Tuning a nanobody against ribosomal protein L18

The starting design is a 117-residue nanobody that sits against a mostly helical patch of 50S ribosomal protein L18 from flowering plants (Mesangiospermae). All structures and binding effects described here are computed predictions, not measurements.

The target sequence is: MATGTSHLLRLLLSCRKITAQVTTSTTNTIIAMASSSEQEFAKLCKAKLNRVPRRRNLWDSKIAYRVGEKLGDRLNEVGVCKVEIDVEEEVNRPVHYRKMVKPLFESVEFKGITVIGAEKLDF

The starting nanobody is: QLQLVESGGGLVQAGGSLRLSCTASGSTLYNGWFRQGPGKEREFVASIDWSTGKTYYVDSVKGRFTISRDNAKNTLYLQMNSLKSEDTAVYYCAAIWESGYYIVIHWGKGTRVTVSS

Modelled complex:
């Protein structure tokens, strides 16, 4: 809308962690974020590091789902009910990552947050 | 394999009530209701977290709709009161569940709700 409090949800991915950030589109101010590197996930990541070959990610779709749950909670706490994704960015990710991150978007939706563009993701 | 079966849709006058049911086969992490009105995108309506029992609603239905679960029957309900014409849509039961390594969402076939003025 031209009155413009649009909120952008972006994922920052590496083999070590998954981070979800929600920013205002006008100022790029981070209003909510969640990451697999947070203390509450530390035990899960350490256990996975000890058992997973170094060439694999330290997070999986289950961790992505949990990060989405936390983000959804934080969005509800700040009163944001609608976020938008960059569909082009998401569909251009390597297939492995696309499958692993989909549960993050779905868990955010199940927290009552509209994820604009998620309906266009068909992996 | 997870299967979701919805029922309870129909024609109702504005101000009336309907109760939707969804029976799931299998274990789920979340269950919820979405709806798709004529010519519109699918939208979230309500959900419940199985482990905590916490519920979530889109603002337009708060105070009018109530989501609940019968754990013994593995059945999800949506009680819809004070229905408005804008609530006319196909209502879908949805679930998030684990399939081995992956977390997936599964959709029911939908049940039609028509609210006449």
């Amino acid at each position: 809308m031209a009155t413009g409090t649009s909120h952008l949800l972006r994922l920052l991915l590496s083999c070590r962690k998954i981070t979800a950030q929600v920013t205002t589109s006008t100022t790029n101010t981070i209003i909510a974020m969640a990451s697999s590197s947070e203390q509450e996930f530390a035990k899960l990541c350490k256990a996975k590091l000890n058992r997973v070959p170094r060439r694999r990610n330290l997070w999986d779709s289950k961790i992505a789902y949990r990060v989405g749950e936390k983000l959804g909670d934080r969005l509800n706490e700040v009163g944001v009910c609608k976020v938008e994704i960059d569909v082009e960015e998401e569909v251009n990710r390597p297939v492995h990552y696309r499958k692993m991150v989909k549960p993050l978007f779905e868990s955010v939706e199940f927290k009552g947050i509209t994820v604009i563009g998620a309906e266009k993701l068909d992996f | 394999q997870l299967q979701l079966v919805e029922s309870g849709g129909g024609l109702v006058q504005a101000g009336g009530s309907l109760r939707l049911s969804c029976t799931a086969s299998g274990s789920t992490l979340y269950n919820g209701w979405f709806r798709q009105g004529p010519g519109k995108e699918r939208e979230f309506v309500a959900s419940i977290d199985w482990s905590t029992g916490k519920t979530y609603y889109v603002d337009s239905v708060k105070g009018r709709f109530t989501i609940s679960r019968d754990n013994a029957k593995n059945t999800l309900y949506l009680q819809m009161n004070s229905l408005k014409s804008e609530d006319t849509a196909v209502y879908y039961c949805a679930a998030i569940w684990e399939s081995g390594y992956y977390i997936v969402i599964h959709w029911g076939k939908g049940t039609r709700v028509t609210v006449s003025s």

Numbering runs sequentially along each chain, without an antibody scheme. The binder's Leu29, Tyr30, Ile96 and Ile103 gather around target Tyr65, while its Tyr30, Phe34, Phe44, Ser47, Ile96 and Ile105 surround target Phe110. Each round mutates the working design, the best nanobody so far, and ranks the variant against it.

Round 1 tests S47D. Binder Ser47 rests on target Phe110 and hydrogen-bonds to its backbone. Is the variant predicted to bind more or less avidly than the working design?

Result: Far less avidly. No reliable pose emerges. Aspartate probably cannot replace serine's hydroxyl as a hydrogen-bond donor, and it brings a charge beside a nonpolar ring.

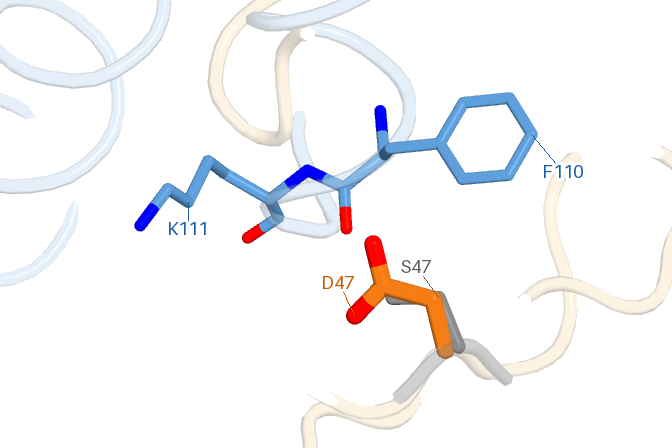
S47D overlaid on the earlier pose, with the old side chain gray, the new one orange, and target Phe110 and Lys111 blue. In every panel, a dashed line is a polar contact in that particular model; the text goes by what most predictions agree on, which may be fewer bonds.

Round 2 tests N31M. Binder Asn31 only grazes target Phe110. Would the mutation help or hurt the predicted interaction?

Result: Help, and greatly, so N31M enters the working design. Met31 also only grazes that ring, leaving the gain unexplained by contacts. Methionine may improve packing within the nanobody itself.

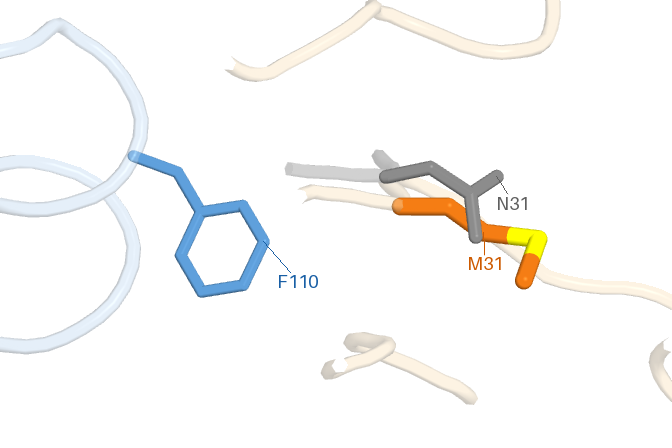
N31M beside target Phe110.

Round 3 tests A94W. Binder Ala94 makes marginal contact with target Phe110. Does the variant retain, exceed or fall short of the working design's modelled binding?

Result: It falls far short. The variant cannot be placed confidently on the target. Most likely, tryptophan is too large for the space alanine occupies.

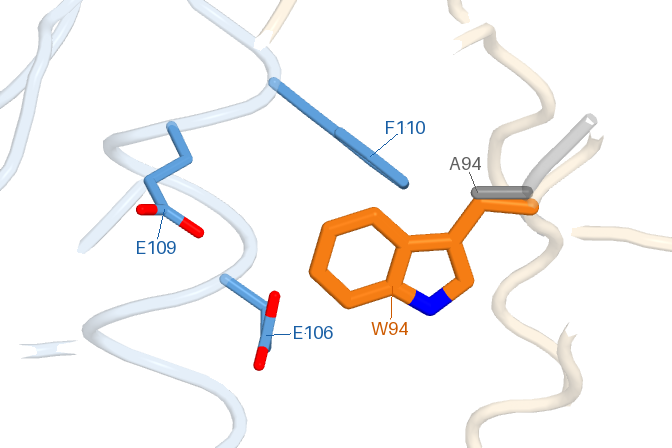
A94W with target Glu106, Glu109 and Phe110.

Round 4 tests L29Q. Binder Leu29 lies against target Tyr65. Could the mutation weaken the predicted interaction?

Result: Yes, it likely weakens it a great deal. Gln29 still meets the tyrosine, but binder Ile103 loses a backbone hydrogen bond to target Ser61. A polar amide seems a poorer partner for this ring than leucine's hydrocarbon.

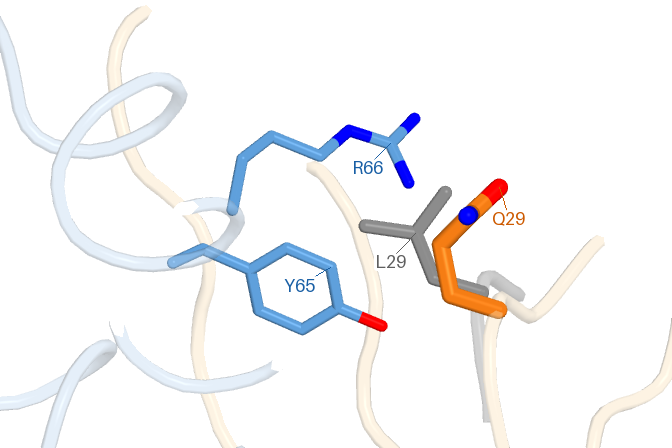
L29Q with target Tyr65 and Arg66.

Round 5 tests Y101D. In the working design, binder Tyr101 touches target Asp60 and hydrogen-bonds to target Lys48. Would one expect the variant to bind less well?

Result: No, comparable binding is expected, and the working design stays unchanged. Asp101 gives up both contacts and merely brushes target Ser61 and Lys62, suggesting that the tyrosine's interactions contribute little.

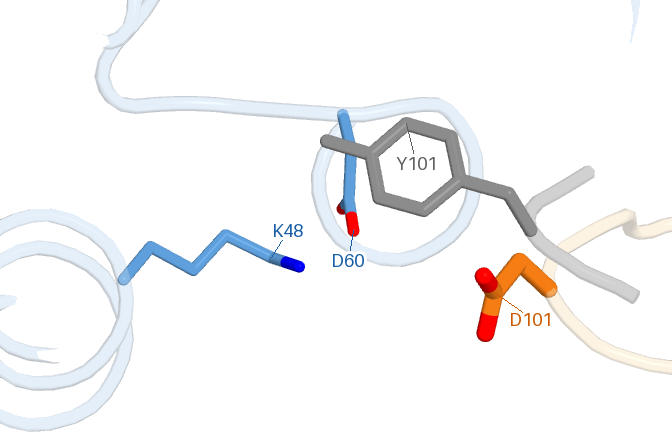
Y101D with target Lys48 and Asp60.

Round 6 tests Y30D. Binder Tyr30 nestles against target Tyr65, Glu69 and Phe110, with hydrogen bonds to target Glu69 and Lys111. Is the variant a predicted improvement?

Result: No, a large regression, with no dependable pose. The likely cost is twofold: a ring that spans both target aromatics disappears, and a negative charge arrives near target Glu69.

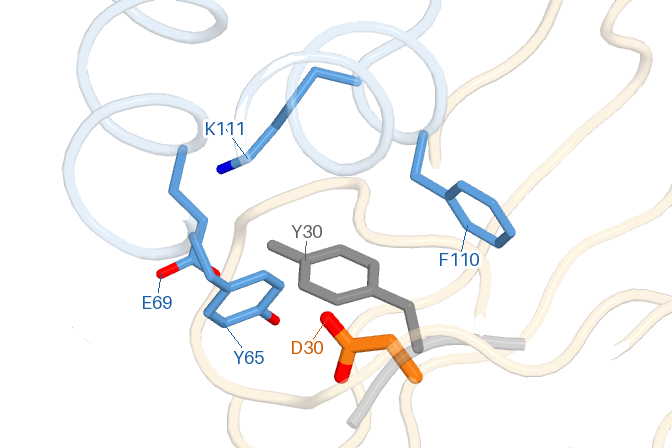
Y30D overlaid on the earlier pose, with target Tyr65, Glu69, Phe110 and Lys111.

Round 7 tests M31I. Binder Met31 scarcely reaches target Phe110. Is the variant predicted to bind more or less avidly?

Result: Less avidly. Ile31 is just as peripheral, and binder Ile103 loses its backbone hydrogen bond to target Ser61. Isoleucine branches close to the backbone and may fit less easily than flexible methionine, so hydrophobicity alone seems insufficient.

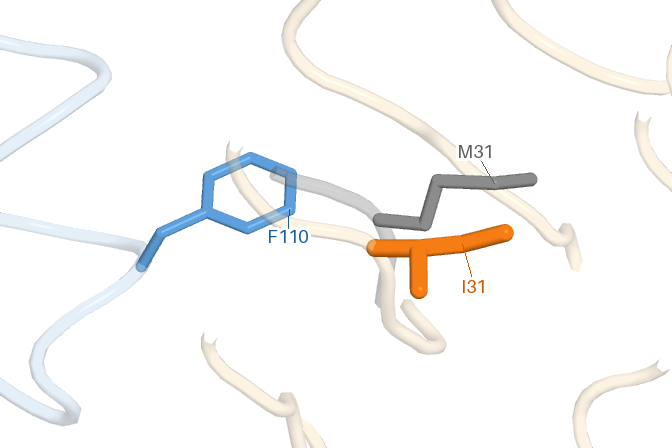
M31I beside target Phe110.

Round 8 tests Y56L. Binder Tyr56 lies along target Lys111 and hydrogen-bonds to it. Would the mutation help or hurt the modelled interaction?

Result: Hurt, badly. Leu56 still touches the lysine but cannot hydrogen-bond with its side chain, and binder Tyr30 loses its own bond to that residue. A new contact between binder Ala94 and target Phe110 apparently cannot repay those polar losses.

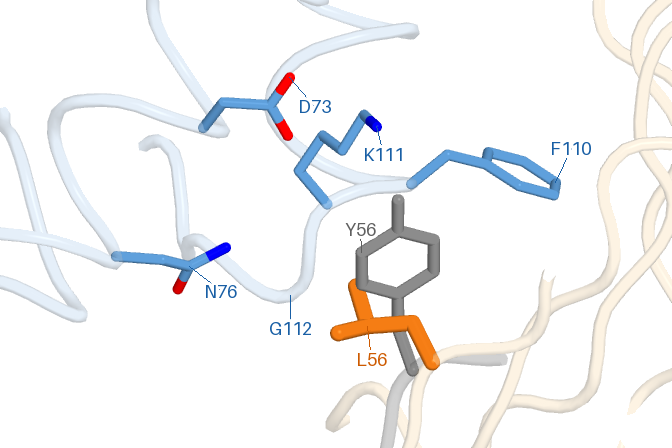
Y56L with target Asp73, Asn76, Phe110, Lys111 and Gly112.

Round 9 tests V104S/I105R. Binder Val104 skims target Glu106, while binder Ile105 leans on target Glu106 and Phe110. Does the variant retain, exceed or fall short of the working design's predicted binding?

Result: It exceeds it, and both mutations are carried forward. Arg105 keeps the packing, adding a backbone hydrogen bond to target Glu106 and a salt bridge to target Glu109. Ser104 remains marginal, and binder Ile103 loses its bond to target Ser61. A positive charge on this acidic helix plausibly explains the gain, though neither mutation is tested alone.

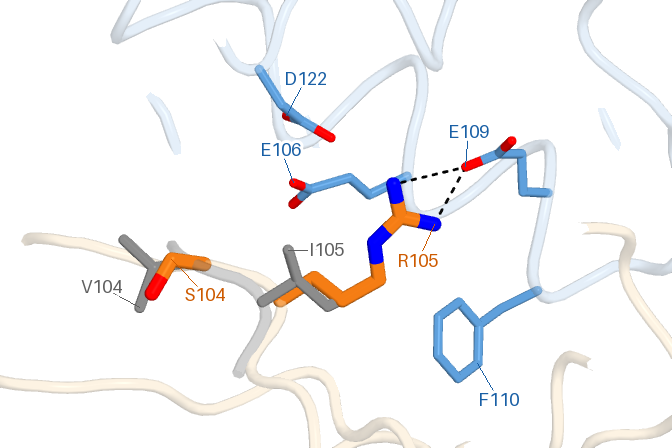
V104S/I105R with target Glu106, Glu109, Phe110 and Asp122.

Round 10 tests Y101F. Binder Tyr101 now only brushes target Ser61 and Lys62. Could the mutation weaken the predicted interaction?

Result: Unlikely; it should stay similar. Phe101 makes the same faint contacts, so the hydroxyl appears dispensable. The working design keeps its tyrosine.

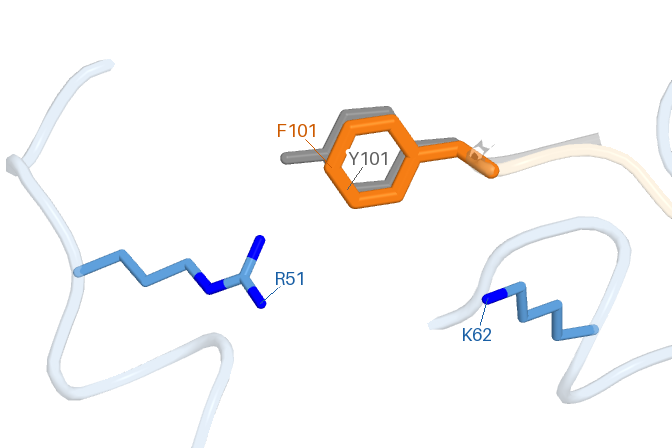
Y101F with target Arg51 and Lys62.

Round 11 tests I103Q/R105Y. Binder Ile103 rests on target Lys62 and Tyr65, and binder Arg105 engages target Glu106, Glu109 and Phe110. Would one expect the variant to bind less well?

Result: Yes, much weaker binding is expected. Gln103 touches target Tyr65 and Pro103. Tyr105 retains the packing but loses the backbone bond to target Glu106, and a hydrogen bond replaces the salt bridge to target Glu109. Lost charge pairing, a polar group at binder position 103, or both could be responsible.

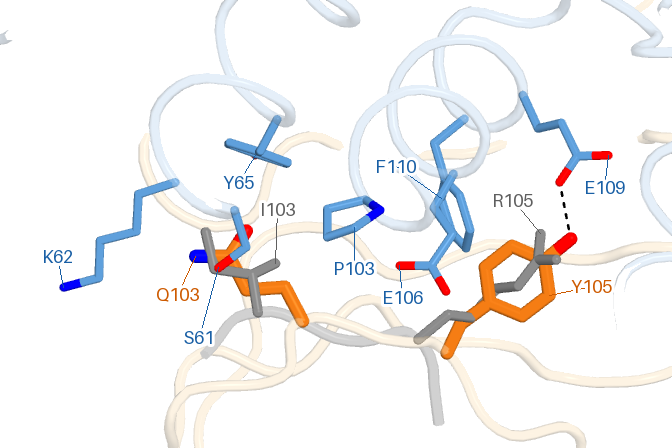
I103Q/R105Y with target residues including Lys62, Tyr65, Pro103, Glu106 and Glu109.

Round 12 tests Y30L/I103K. Binder Tyr30 spans target Tyr65 and Phe110 and hydrogen-bonds to target Glu69 and Lys111, while binder Ile103 meets target Lys62 and Tyr65. Is the variant a predicted improvement?

Result: No, a regression. Leu30 contacts target Tyr65, Ser107 and Phe110 but makes neither hydrogen bond. Lys103 stretches across target Ser61, Lys62, Tyr65 and Pro103, and several contacts shift elsewhere. The missing hydroxyl may matter, as may placing one lysine beside another.

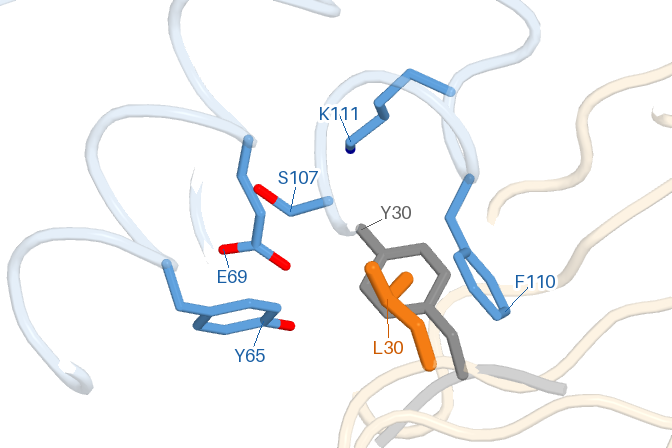
Y30L with target Tyr65, Glu69, Ser107, Phe110 and Lys111.

Round 13 tests I96L. Binder Ile96 sits among target Tyr65, Glu106 and Phe110. Is the variant predicted to bind more or less avidly?

Result: More avidly, so I96L joins the working design. Leu96 keeps those neighbours and reaches target Ser107. Binder Ala94 settles onto target Phe110, and binder Tyr102 onto target Ser61 and Lys99, though some other contacts lapse. Moving the side chain's branch outward probably gives a better fit between the helices.

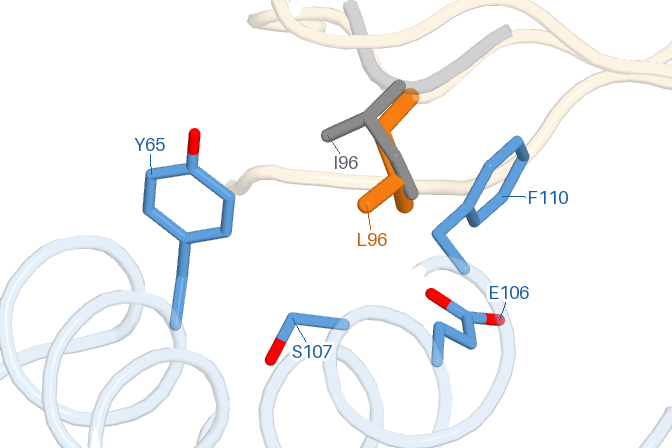
I96L with target Tyr65, Glu106, Ser107 and Phe110.

Round 14 tests I103L. Binder Ile103 now contacts target Lys62, Tyr65 and Pro103, and its backbone again bonds to target Ser61. Would the mutation help or hurt the predicted interaction?

Result: Hurt. Leu103 keeps all those contacts, but binder Leu96 loses touch with target Glu106 and Ser107, and binder Tyr102 with target Ser61. The altered shape seems to unsettle the surrounding loop.

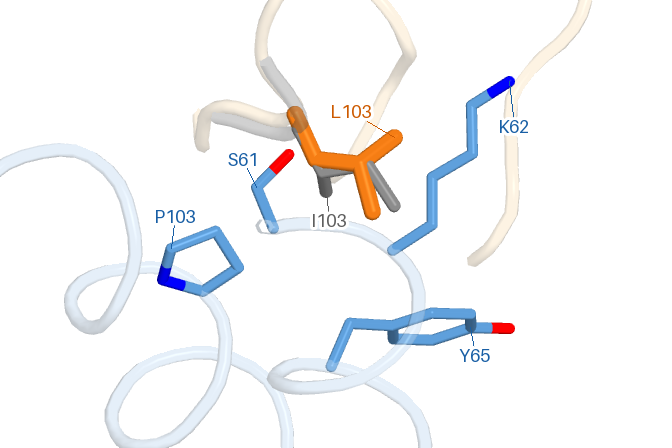
I103L with target Ser61, Lys62, Tyr65 and Pro103.

Round 15 tests S47D/Y56F. The binder's Ser47 and Tyr56 touch and hydrogen-bond to target Phe110 and Lys111, respectively. Does the variant retain, exceed or fall short of the working design's modelled binding?

Result: It falls far short. Asp47 rests on target Phe110, and Phe56 on target Asn76, Lys111 and Gly112, but both hydrogen bonds vanish. Given round 1, S47D could account for the drop, leaving the effect of Y56F uncertain.

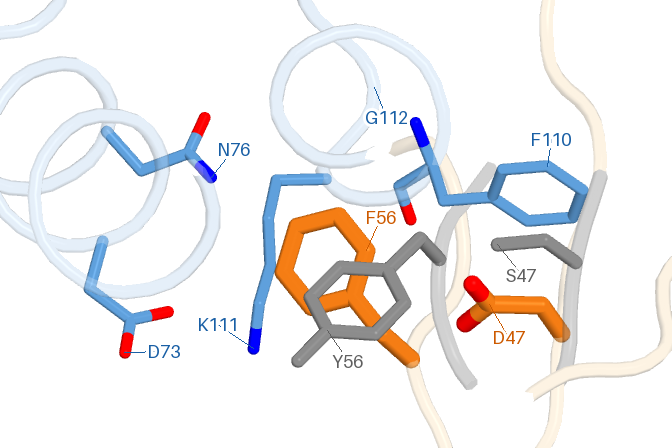
S47D/Y56F with target Asp73, Asn76, Phe110, Lys111 and Gly112.

Round 16 tests L29G/L96V. Both binder leucines touch target Tyr65, and Leu96 also meets target Glu106, Ser107 and Phe110. Could the pair weaken the predicted interaction?

Result: Yes, it likely does. Gly29 has no lasting contact, and Val96 reaches only target Tyr65 and Phe110. The smaller residues probably leave gaps that gains elsewhere, including a salt bridge from binder Arg42 to target Asp122, do not offset.

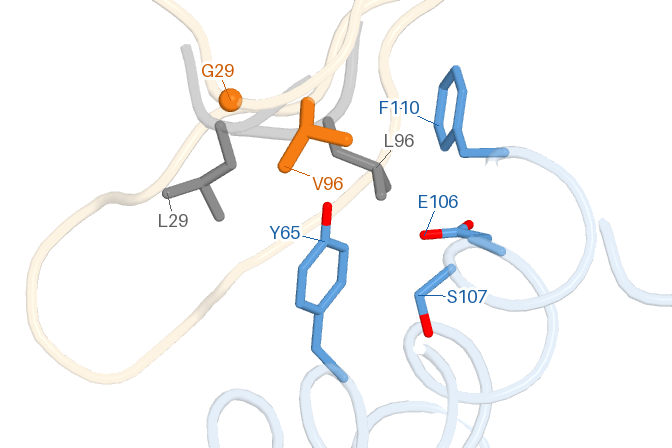
L29G/L96V with target Tyr65, Glu106, Ser107 and Phe110.

Round 17 tests Y30S/I103F. Binder Tyr30 contacts target Tyr65, Glu69 and Phe110, hydrogen-bonding to the glutamate, while binder Ile103 engages target Ser61, Lys62, Tyr65 and Pro103. Would one expect the variant to bind less well?

Result: Yes, far weaker binding is expected. Phe103 preserves the isoleucine's contacts and binder Tyr56 gains a hydrogen bond to target Asp73, but Ser30 touches only target Phe110. Losing the tyrosine's reach is a plausible cause, although phenylalanine's bulk may contribute.

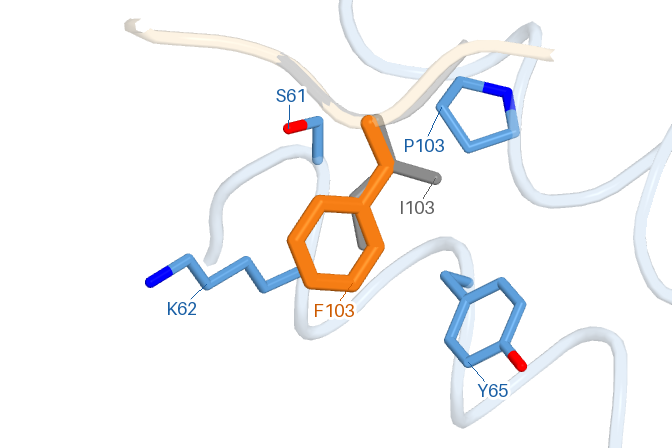
I103F with target Ser61, Lys62, Tyr65 and Pro103.

The best design in the series carries N31M/I96L/V104S/I105R. It has a confidently modelled interface and is predicted to bind far better than the start.

Its sequence is: QLQLVESGGGLVQAGGSLRLSCTASGSTLYMGWFRQGPGKEREFVASIDWSTGKTYYVDSVKGRFTISRDNAKNTLYLQMNSLKSEDTAVYYCAALWESGYYISRHWGKGTRVTVSS

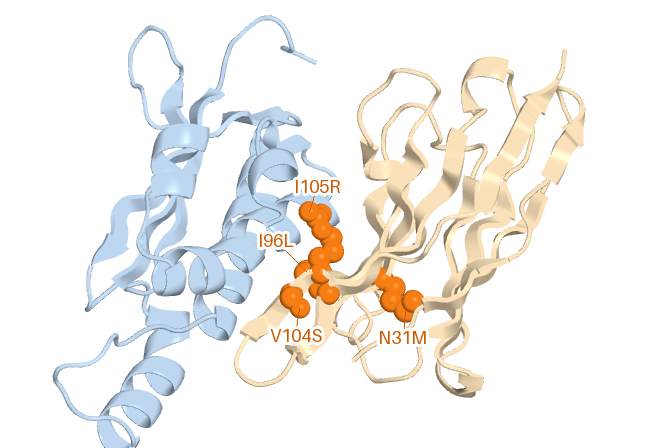
The final complex, with the target pale blue, the binder pale orange and side chains that differ from the start as orange spheres.

The predictions favor a binder that fits closely around target Tyr65 and Phe110. On the nanobody, that means tyrosine at 30 to span both rings and hydrogen-bond to target Glu69, supported by leucines at 29 and 96 and isoleucine at 103. Shape matters within this nonpolar group, since the same isoleucine-to-leucine swap is favored at 96 and disfavored at 103. Methionine is preferred at 31 despite little direct contact.

Around that core, the predictions favor polar partners: binder Ser47 for the backbone of target Phe110, binder Tyr56 for target Lys111, and binder Arg105, introduced together with Ser104, for target Glu106 and Glu109. Binder position 101 tolerates both aspartate and phenylalanine. The binder changes they argue against are aspartate at 30 or 47, tryptophan's bulk at 94, glutamine at 29, leucine at 56, and shrinking 29 and 96 together.